# Fitting an antibody Fv to a YCII-related domain

The surface this Fv covers, on a YCII-related domain-containing protein from Chloroflexota, runs from a helical face across to a patch of strands and loops. VH mostly takes the helices, and VL the rest.

Target sequence: MGSFSEVPLPDFIYLIHPLREGFFENPTEEENTAMEEHFQYLKTGMHTGQVVLAGPCLDDTFGLVVFQAQDETSAHAFMMEDPSIQKNVMMAELHPFRISLLGTR

Starting Fv: VH: EVQLVQSGAEVKKPGESLRISCKGSGYDFTAFYIEWVRQMPGKGLEWMGDIFPRNSNINYSPSFQGHVTISADKSISTAYLQWSSLKASDTAMYYCARTDLKGPRSLPYWGQGTLVTVSS VL: DIVMTQTPLSLPVTPGEPASISCKSSQSLLIKWYNKNLLTWYLQKPGQSPQLLIYWASKRASGVPDRFSGSGSGTDFTLKISRVEAEDVGVYYCQNNFKRPLTFGQGTKLEIK

Computed backbone of the complex, before any changes:
Amino acid sequence: MGSFSEVPLPDFIYLIHPLREGFFENPTEEENTAMEEHFQYLKTGMHTGQVVLAGPCLDDTFGLVVFQAQDETSAHAFMMEDPSIQKNVMMAELHPFRISLLGTR
Amino acid sequence: EVQLVQSGAEVKKPGESLRISCKGSGYDFTAFYIEWVRQMPGKGLEWMGDIFPRNSNINYSPSFQGHVTISADKSISTAYLQWSSLKASDTAMYYCARTDLKGPRSLPYWGQGTLVTVSS
Amino acid sequence: DIVMTQTPLSLPVTPGEPASISCKSSQSLLIKWYNKNLLTWYLQKPGQSPQLLIYWASKRASGVPDRFSGSGSGTDFTLKISRVEAEDVGVYYCQNNFKRPLTFGQGTKLEIK
């Protein structure tokens, strides 16, 4: 069953960018559906405590997901299961990360 | 060590079914796409499709859609490529390969290949 | 589908001399805001599985000698070998990693003359 590590789970980020140049101006129906699934995927991750924060840059540069995973392989799997990536709407890149400061809102 | 070990060579007749396998070891099999690549005798490489075993996300090249079936069994770390009715034109070497950890879809790990020969 | 076109298809070289292989794609492979080209090069030596050489158009994979270099952007890419060695013989493939289907070029057979 689930057990806790004596140390906090490592942090990671992944950045997402649309593959198609017209995505922001005129997304296709398929693209909109994939992004709705993407939102639900991250929302589920938020409810389970795996996702710390997520959101798009409002200047259309990238989306960001800050999350926790056991190791880089687990982080990669979490990223690659994202529907926006699996459906070839977004490209993503994974980076190990450290949340050095986290405010409250 | 990451390894992909494919099933042995096959000699079949047109109309027969076939399933070939690719077993991954030395890594979390469910965490990476497995890609299938065909190489017809004396020809180049052709991307056939891929699968992400964790959630069974499967994608086919249009040239292969409806002609082959890609699947995986996570419990034994194995991906499959399957035909319900082979044709002589299916004679080829078939490779499986695993994608990169960092996400560029490059293929740093390849199986040894499975030679499928289909002749009357 | 993105069509990948390699030239030349056959490349005889003298050992110690440079070699250059062109790969052109029918659509841009550049992710503009990352400035990354999703283009990969492989070498298939005789009787072997393909092996990764270059990813992101220009980044050498682990263990690949520095005599191999990749360049280019958008639709035009080049693989160069600064000094060909006997072990470099085989067929070189470029591959589109931008979107599915993840198509390959036709291959360039490098031979020692």

All structures and outcomes here are computed predictions that have not been tested experimentally. Numbering is sequential along each chain. Binder residues are marked VH or VL, and unmarked residues belong to the target.

## VH against the helices

The first mutant is VH L101S, and its predicted affinity is far below that of the starting design. The CDR-H3 leucine rests against E72 and H76, with a backbone hydrogen bond to H76. The serine version cannot be placed reliably, so I can only infer that a small polar group leaves too much of this helix uncovered.

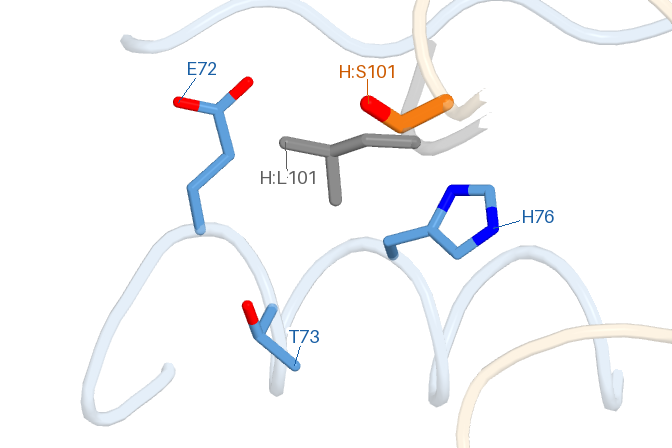
VH L101S beside E72, T73 and H76, with the old side chain gray, the new one orange and target residues blue. In every panel, a dashed line is a polar contact in that particular model; the description keeps to bonds found in a majority of the models.

In silico, VH N57L should lower affinity sharply. This CDR-H2 asparagine lies against Q86, and with leucine no dependable complex emerges. An amide probably suits the polar glutamine better than a hydrocarbon does.

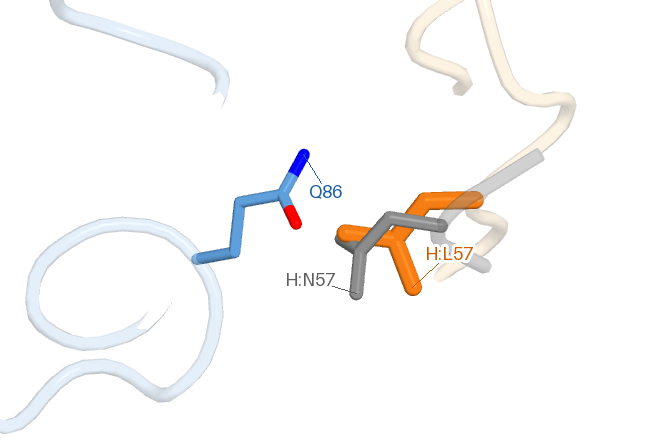
VH N57L beside target Q86.

## CDR-L1 near M91

With VL I31V, predicted binding improves. Isoleucine only grazes L19 and M91, whereas the shorter valine settles against M91. Elsewhere, VH P104 gains contact with M80, and VH L101 loses its backbone hydrogen bond. Trimming a carbon may let the loops seat better. This becomes the best design so far, and the next mutants build on it.

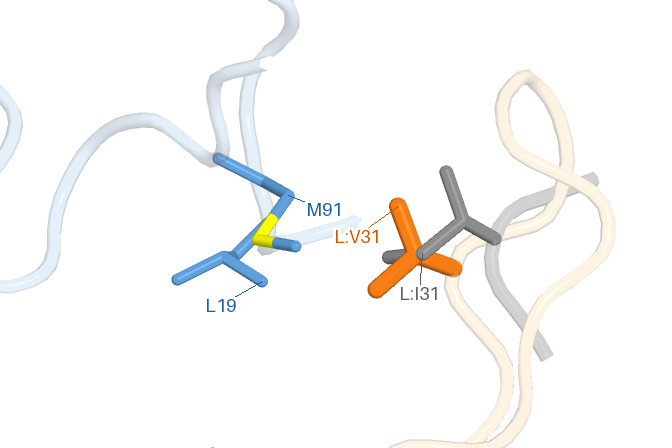
VL I31V with target L19 and M91.

The sequence containing VL V31L is predicted to bind far more loosely than the valine version. Leucine still reaches M91, but VL Y34 loses M91 while picking up L15, and VH P104 leaves M80. Since valine beats both larger isomers, space here seems limited.

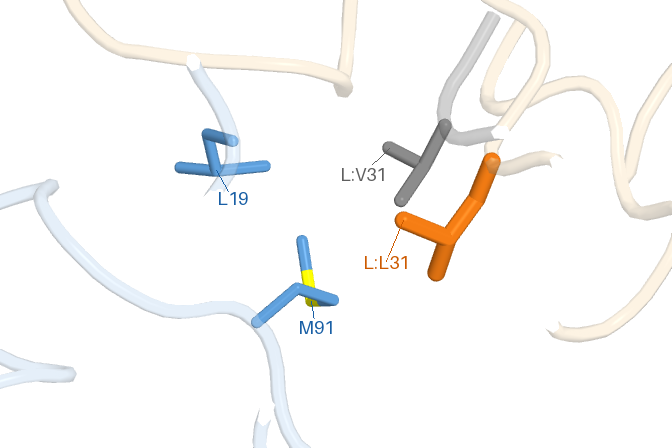
VL V31L with target L19 and M91.

## CDR-L1 and the strands

Basically, VH T99D/VH P108Q/VL Y34E pushes predicted binding far downward. VL Y34 lies against M91 and E93. The glutamate keeps M91 and hydrogen bonds to H17, but brings negative charge close to E93, which gains a salt bridge with VL K36. VH position 99 goes from no stable contact to brushing H76 and M80, while VH position 108 stays off the target. Charge repulsion or a disturbed CDR-H3 could be responsible.

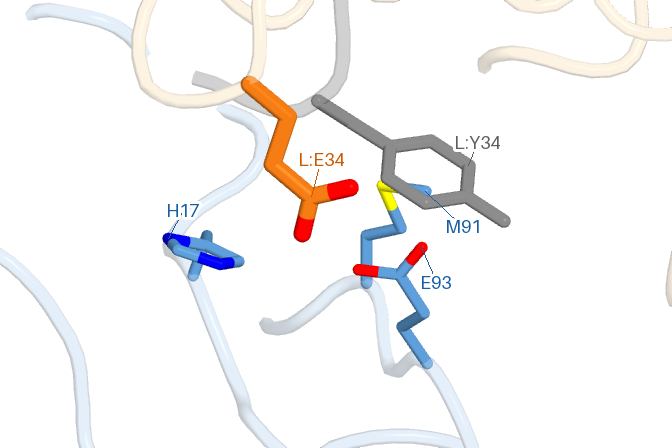
VL Y34E with target H17, M91 and E93.

For VH A31F/VH R105S/VL Y34L, computed affinity is greatly diminished versus the best design so far. Beforehand, VH A31 skims T73, H76 and A77, VH R105 hydrogen bonds to N88, and VL Y34 covers M91 and E93. The mutant has no trustworthy docked structure. Crowding at the helix and a lost hydrogen bond are both plausible, but no single replacement can be blamed.

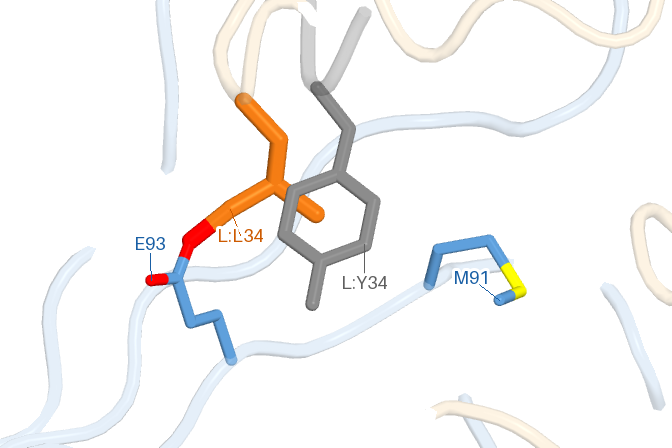
VL Y34L with target M91 and E93.

In silico, VL L30F should leave affinity about the same. Neither side chain holds a contact with the target, which probably explains the tolerance. The contacts of VH P104 with M80 and VL V31 with M91 disappear, suggesting that neither is essential. The replacement is not carried forward.

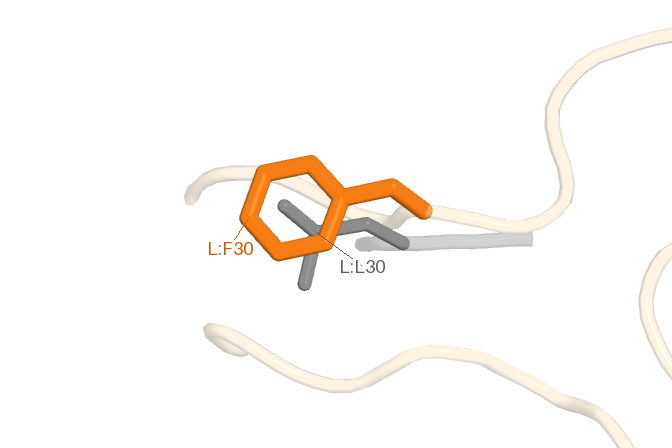
VL L30F, with no target residue close enough to draw.

## Aromatic residues across the interface

With VH Y33F, modelled binding weakens greatly. Either ring sits on M80, but phenylalanine lacks the hydroxyl and loses the hydrogen bond to Q86. VH N55 also loses its bond to Q86, although VH N57 gains one. The hydroxyl seems to organize a polar network around this glutamine.

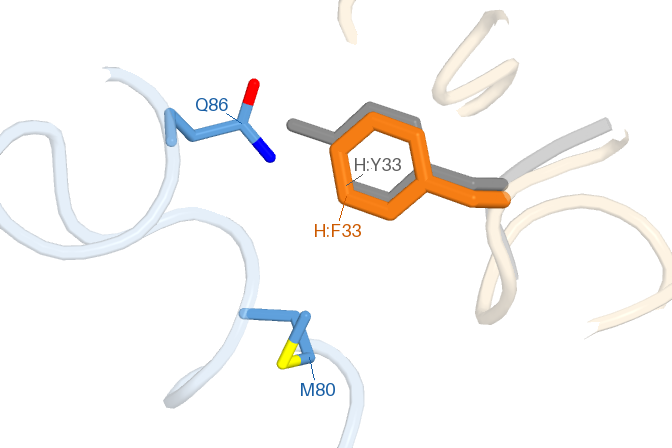
VH Y33F with target M80 and Q86.

The sequence containing VL F98R is expected to bind much more loosely. The CDR-L3 phenylalanine contacts L19 and makes a backbone hydrogen bond to N88. Arginine still touches L19 and bonds to its backbone, but the N88 bond goes, as do the contacts of VH R54 with A77 and VH P104 with M80. A flexible, charged chain is probably a poorer partner for leucine than a ring is.

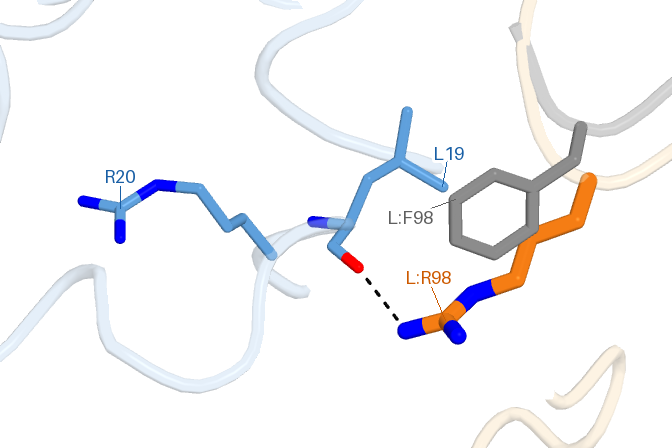
VL F98R with target L19 and R20.

Basically, VH F32Y sends predicted binding steeply downward. The phenylalanine nestles against T73 and H76, and the tyrosine version finds no convincing placement. There may be no room or partner for the added hydroxyl. Compare VH Y33 next door, where removing that same group is costly in the model.

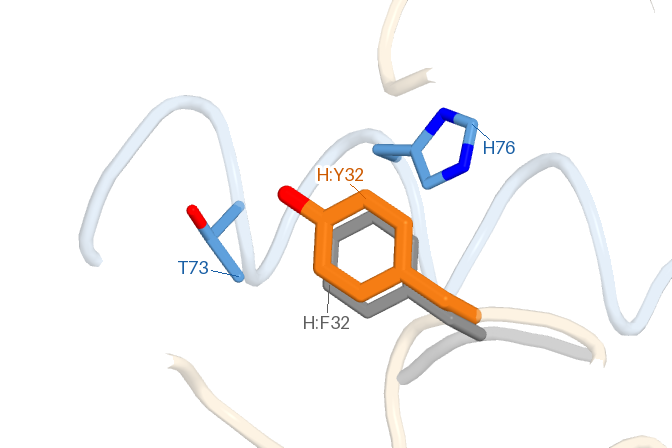
VH F32Y with target T73 and H76.

## CDR-H2 around Q86

For VH N59D, predicted affinity is diminished versus the best design so far. Both residues make only glancing contact with Q86, but the mutant loses the hydrogen bond from VH Y33 to Q86. The new charge may unsettle that neighboring interaction.

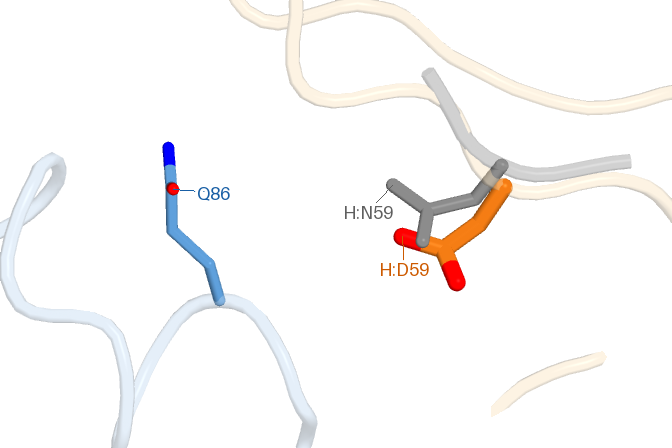
VH N59D beside target Q86.

In silico, VH N57T should lower affinity a great deal. Asparagine leans on Q86, while the threonine mutant has no reliable binding geometry. Threonine is polar too, so polarity alone seems insufficient, and the amide's shape or backbone preferences may matter.

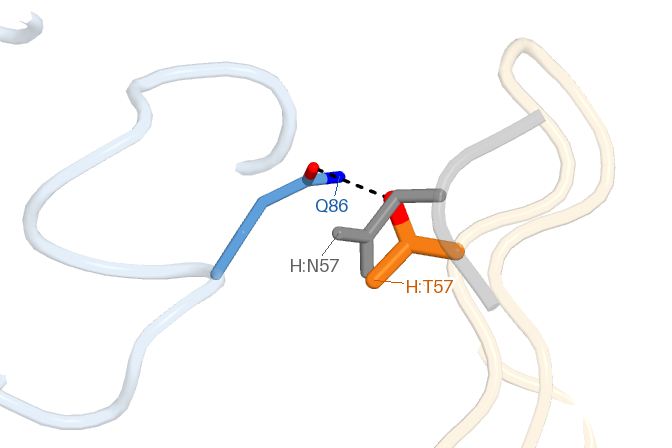
VH N57T beside target Q86.

## CDR-H3 and the surrounding loops

With VH G103I/VL Y34E/VL L38F, predicted binding improves. VH position 103 has no lasting target contact before or after, and VL F38 meets M91 as the leucine did. VL E34 gives up M91 and stays against E93 despite their like charges. VH P104 moves from M80 to M91, which VL V31 releases. VH L101 regains its backbone hydrogen bond to H76, and VL R100 gains contact with N88.

Reseated loops may explain the gain, but no replacement is isolated, and VL Y34E also appeared in a much poorer combination. All three are carried forward with VL I31V as the best design so far.

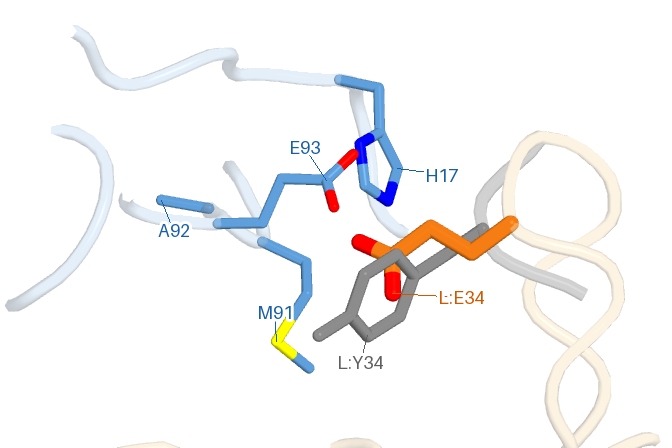
VL Y34E with target H17, M91, A92 and E93.

The sequence containing VH R54M/VH N59L/VH L101M is predicted to bind more loosely than that design. VH M54 keeps the arginine's contacts with A77 and E81, and VH L59 trades a faint touch on Q86 for contact with N88. VH M101 still covers E72 and H76 but lacks the backbone hydrogen bond. VH F32 also loses T73, VH Y33 its bond to Q86, and VH N55 its contact with E81. Together the replacements seem to loosen the fit along the helices.

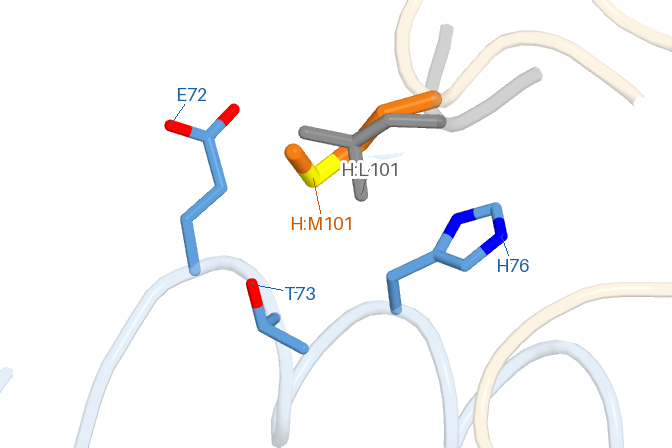
VH L101M with target E72, T73 and H76.

Basically, VH R105V drives computed binding far downward. The arginine now only brushes L19, I85, N88 and M91, yet the valine mutant cannot be docked with confidence. Such light contacts do not explain so large a loss, though a branched residue might distort CDR-H3.

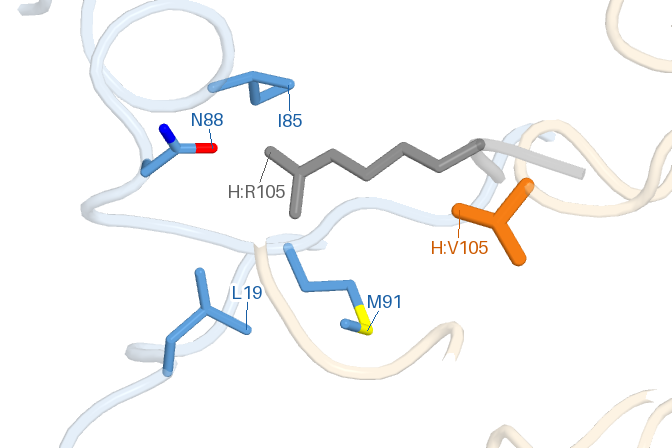
VH R105V with target L19, I85, N88 and M91.

## Along the helical face

For VH R54D/VH L101G/VL F98V, expected affinity falls far below the best design so far. The original residues cover A77 and E81, E72 and H76, and L19, respectively, and the mutant yields no credible arrangement. Aspartate could repel E81, while glycine and valine remove nonpolar surface, but these effects cannot be separated.

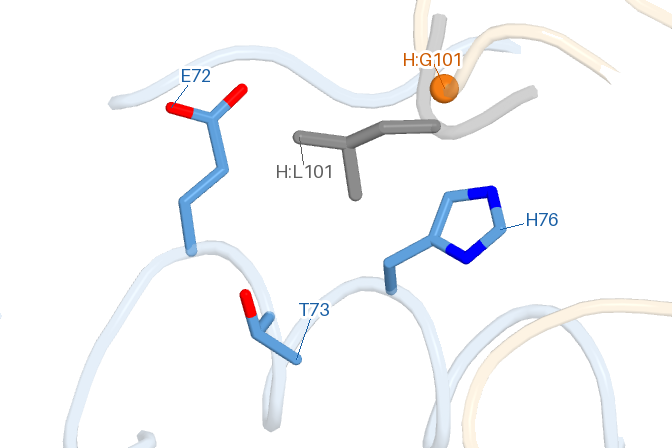
VH L101G with target E72, T73 and H76.

In silico, VH N57K should reduce affinity severely. Asparagine still contacts Q86 in the parent, while the lysine mutant's position on the target is uncertain. Nonpolar, small polar and positively charged replacements all fare badly here, which points to a specific need for asparagine's geometry.

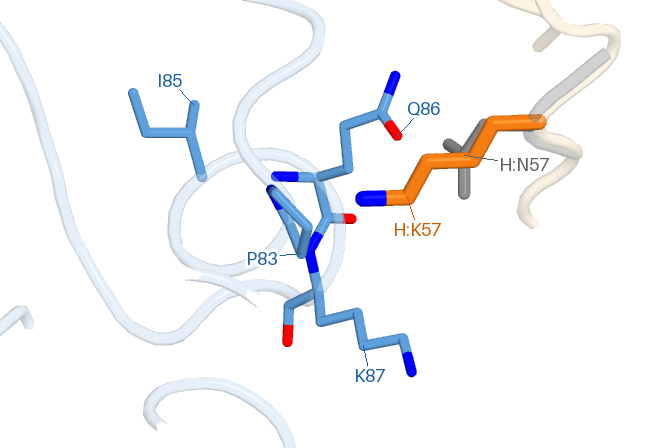
VH N57K laid onto the earlier design's pose, with target P83, I85, Q86 and K87.

With VH D100T, predicted binding weakens. Either residue scarcely reaches H76, but the neighbors shift. VH F32 loses T73, VH L101 loses its backbone hydrogen bond, and VH P104 loses M91 as VH R105 gains it. The aspartate probably helps to shape CDR-H3.

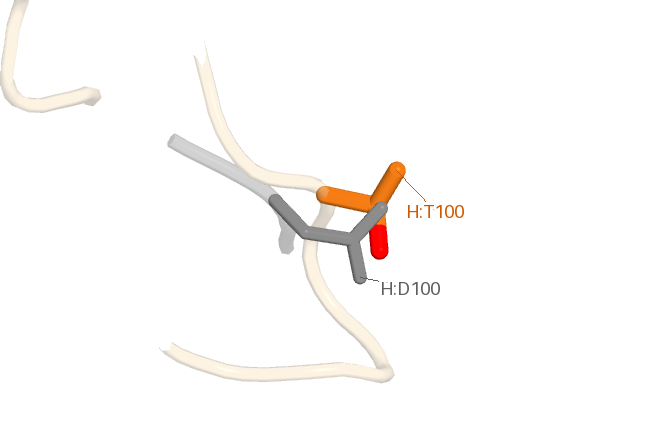
VH D100T, with no target residue close enough to draw.

## The whole interface

The best design overall is VH G103I/VL I31V/VL Y34E/VL L38F. It is predicted to bind far better than the start, with moderate confidence in the modelled interface.

Final Fv: VH: EVQLVQSGAEVKKPGESLRISCKGSGYDFTAFYIEWVRQMPGKGLEWMGDIFPRNSNINYSPSFQGHVTISADKSISTAYLQWSSLKASDTAMYYCARTDLKIPRSLPYWGQGTLVTVSS VL: DIVMTQTPLSLPVTPGEPASISCKSSQSLLVKWENKNFLTWYLQKPGQSPQLLIYWASKRASGVPDRFSGSGSGTDFTLKISRVEAEDVGVYYCQNNFKRPLTFGQGTKLEIK

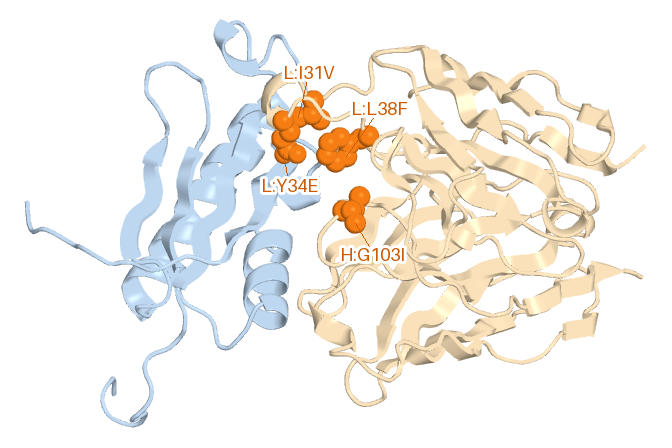
The final complex, with the target pale blue, the binder pale orange and side chains that differ from the start as orange spheres.

On the helices, the predictions favor nonpolar cover around H76 from VH F32 and VH L101, with VH K102 forming a salt bridge to E72. The rings of VH Y33 and VH F52 cover M80, and VH R54 lies along A77 and E81. Around Q86 they favor precise polar groups: the VH Y33 hydroxyl and the asparagines at VH 55, 57 and 59.

On the strands and loops, the favored design sets VL F98 against L19, VL W33 against H17 and F62, and VL F38 and VH P104 against M91, with a compact valine at VL 31. VL K32 pairs with E21, and VL R100 hydrogen bonds to Q86 and N88. VL E34 is supported only as part of a combination, so it is no general argument for an acid beside E93.

The predictions argue against shrinking VH L101, replacing VH N57, adding a hydroxyl to VH F32 or removing it from VH Y33, enlarging VL V31, and putting arginine at VL 98. They also favor keeping VH D100 and VH R105, however little those residues touch the target.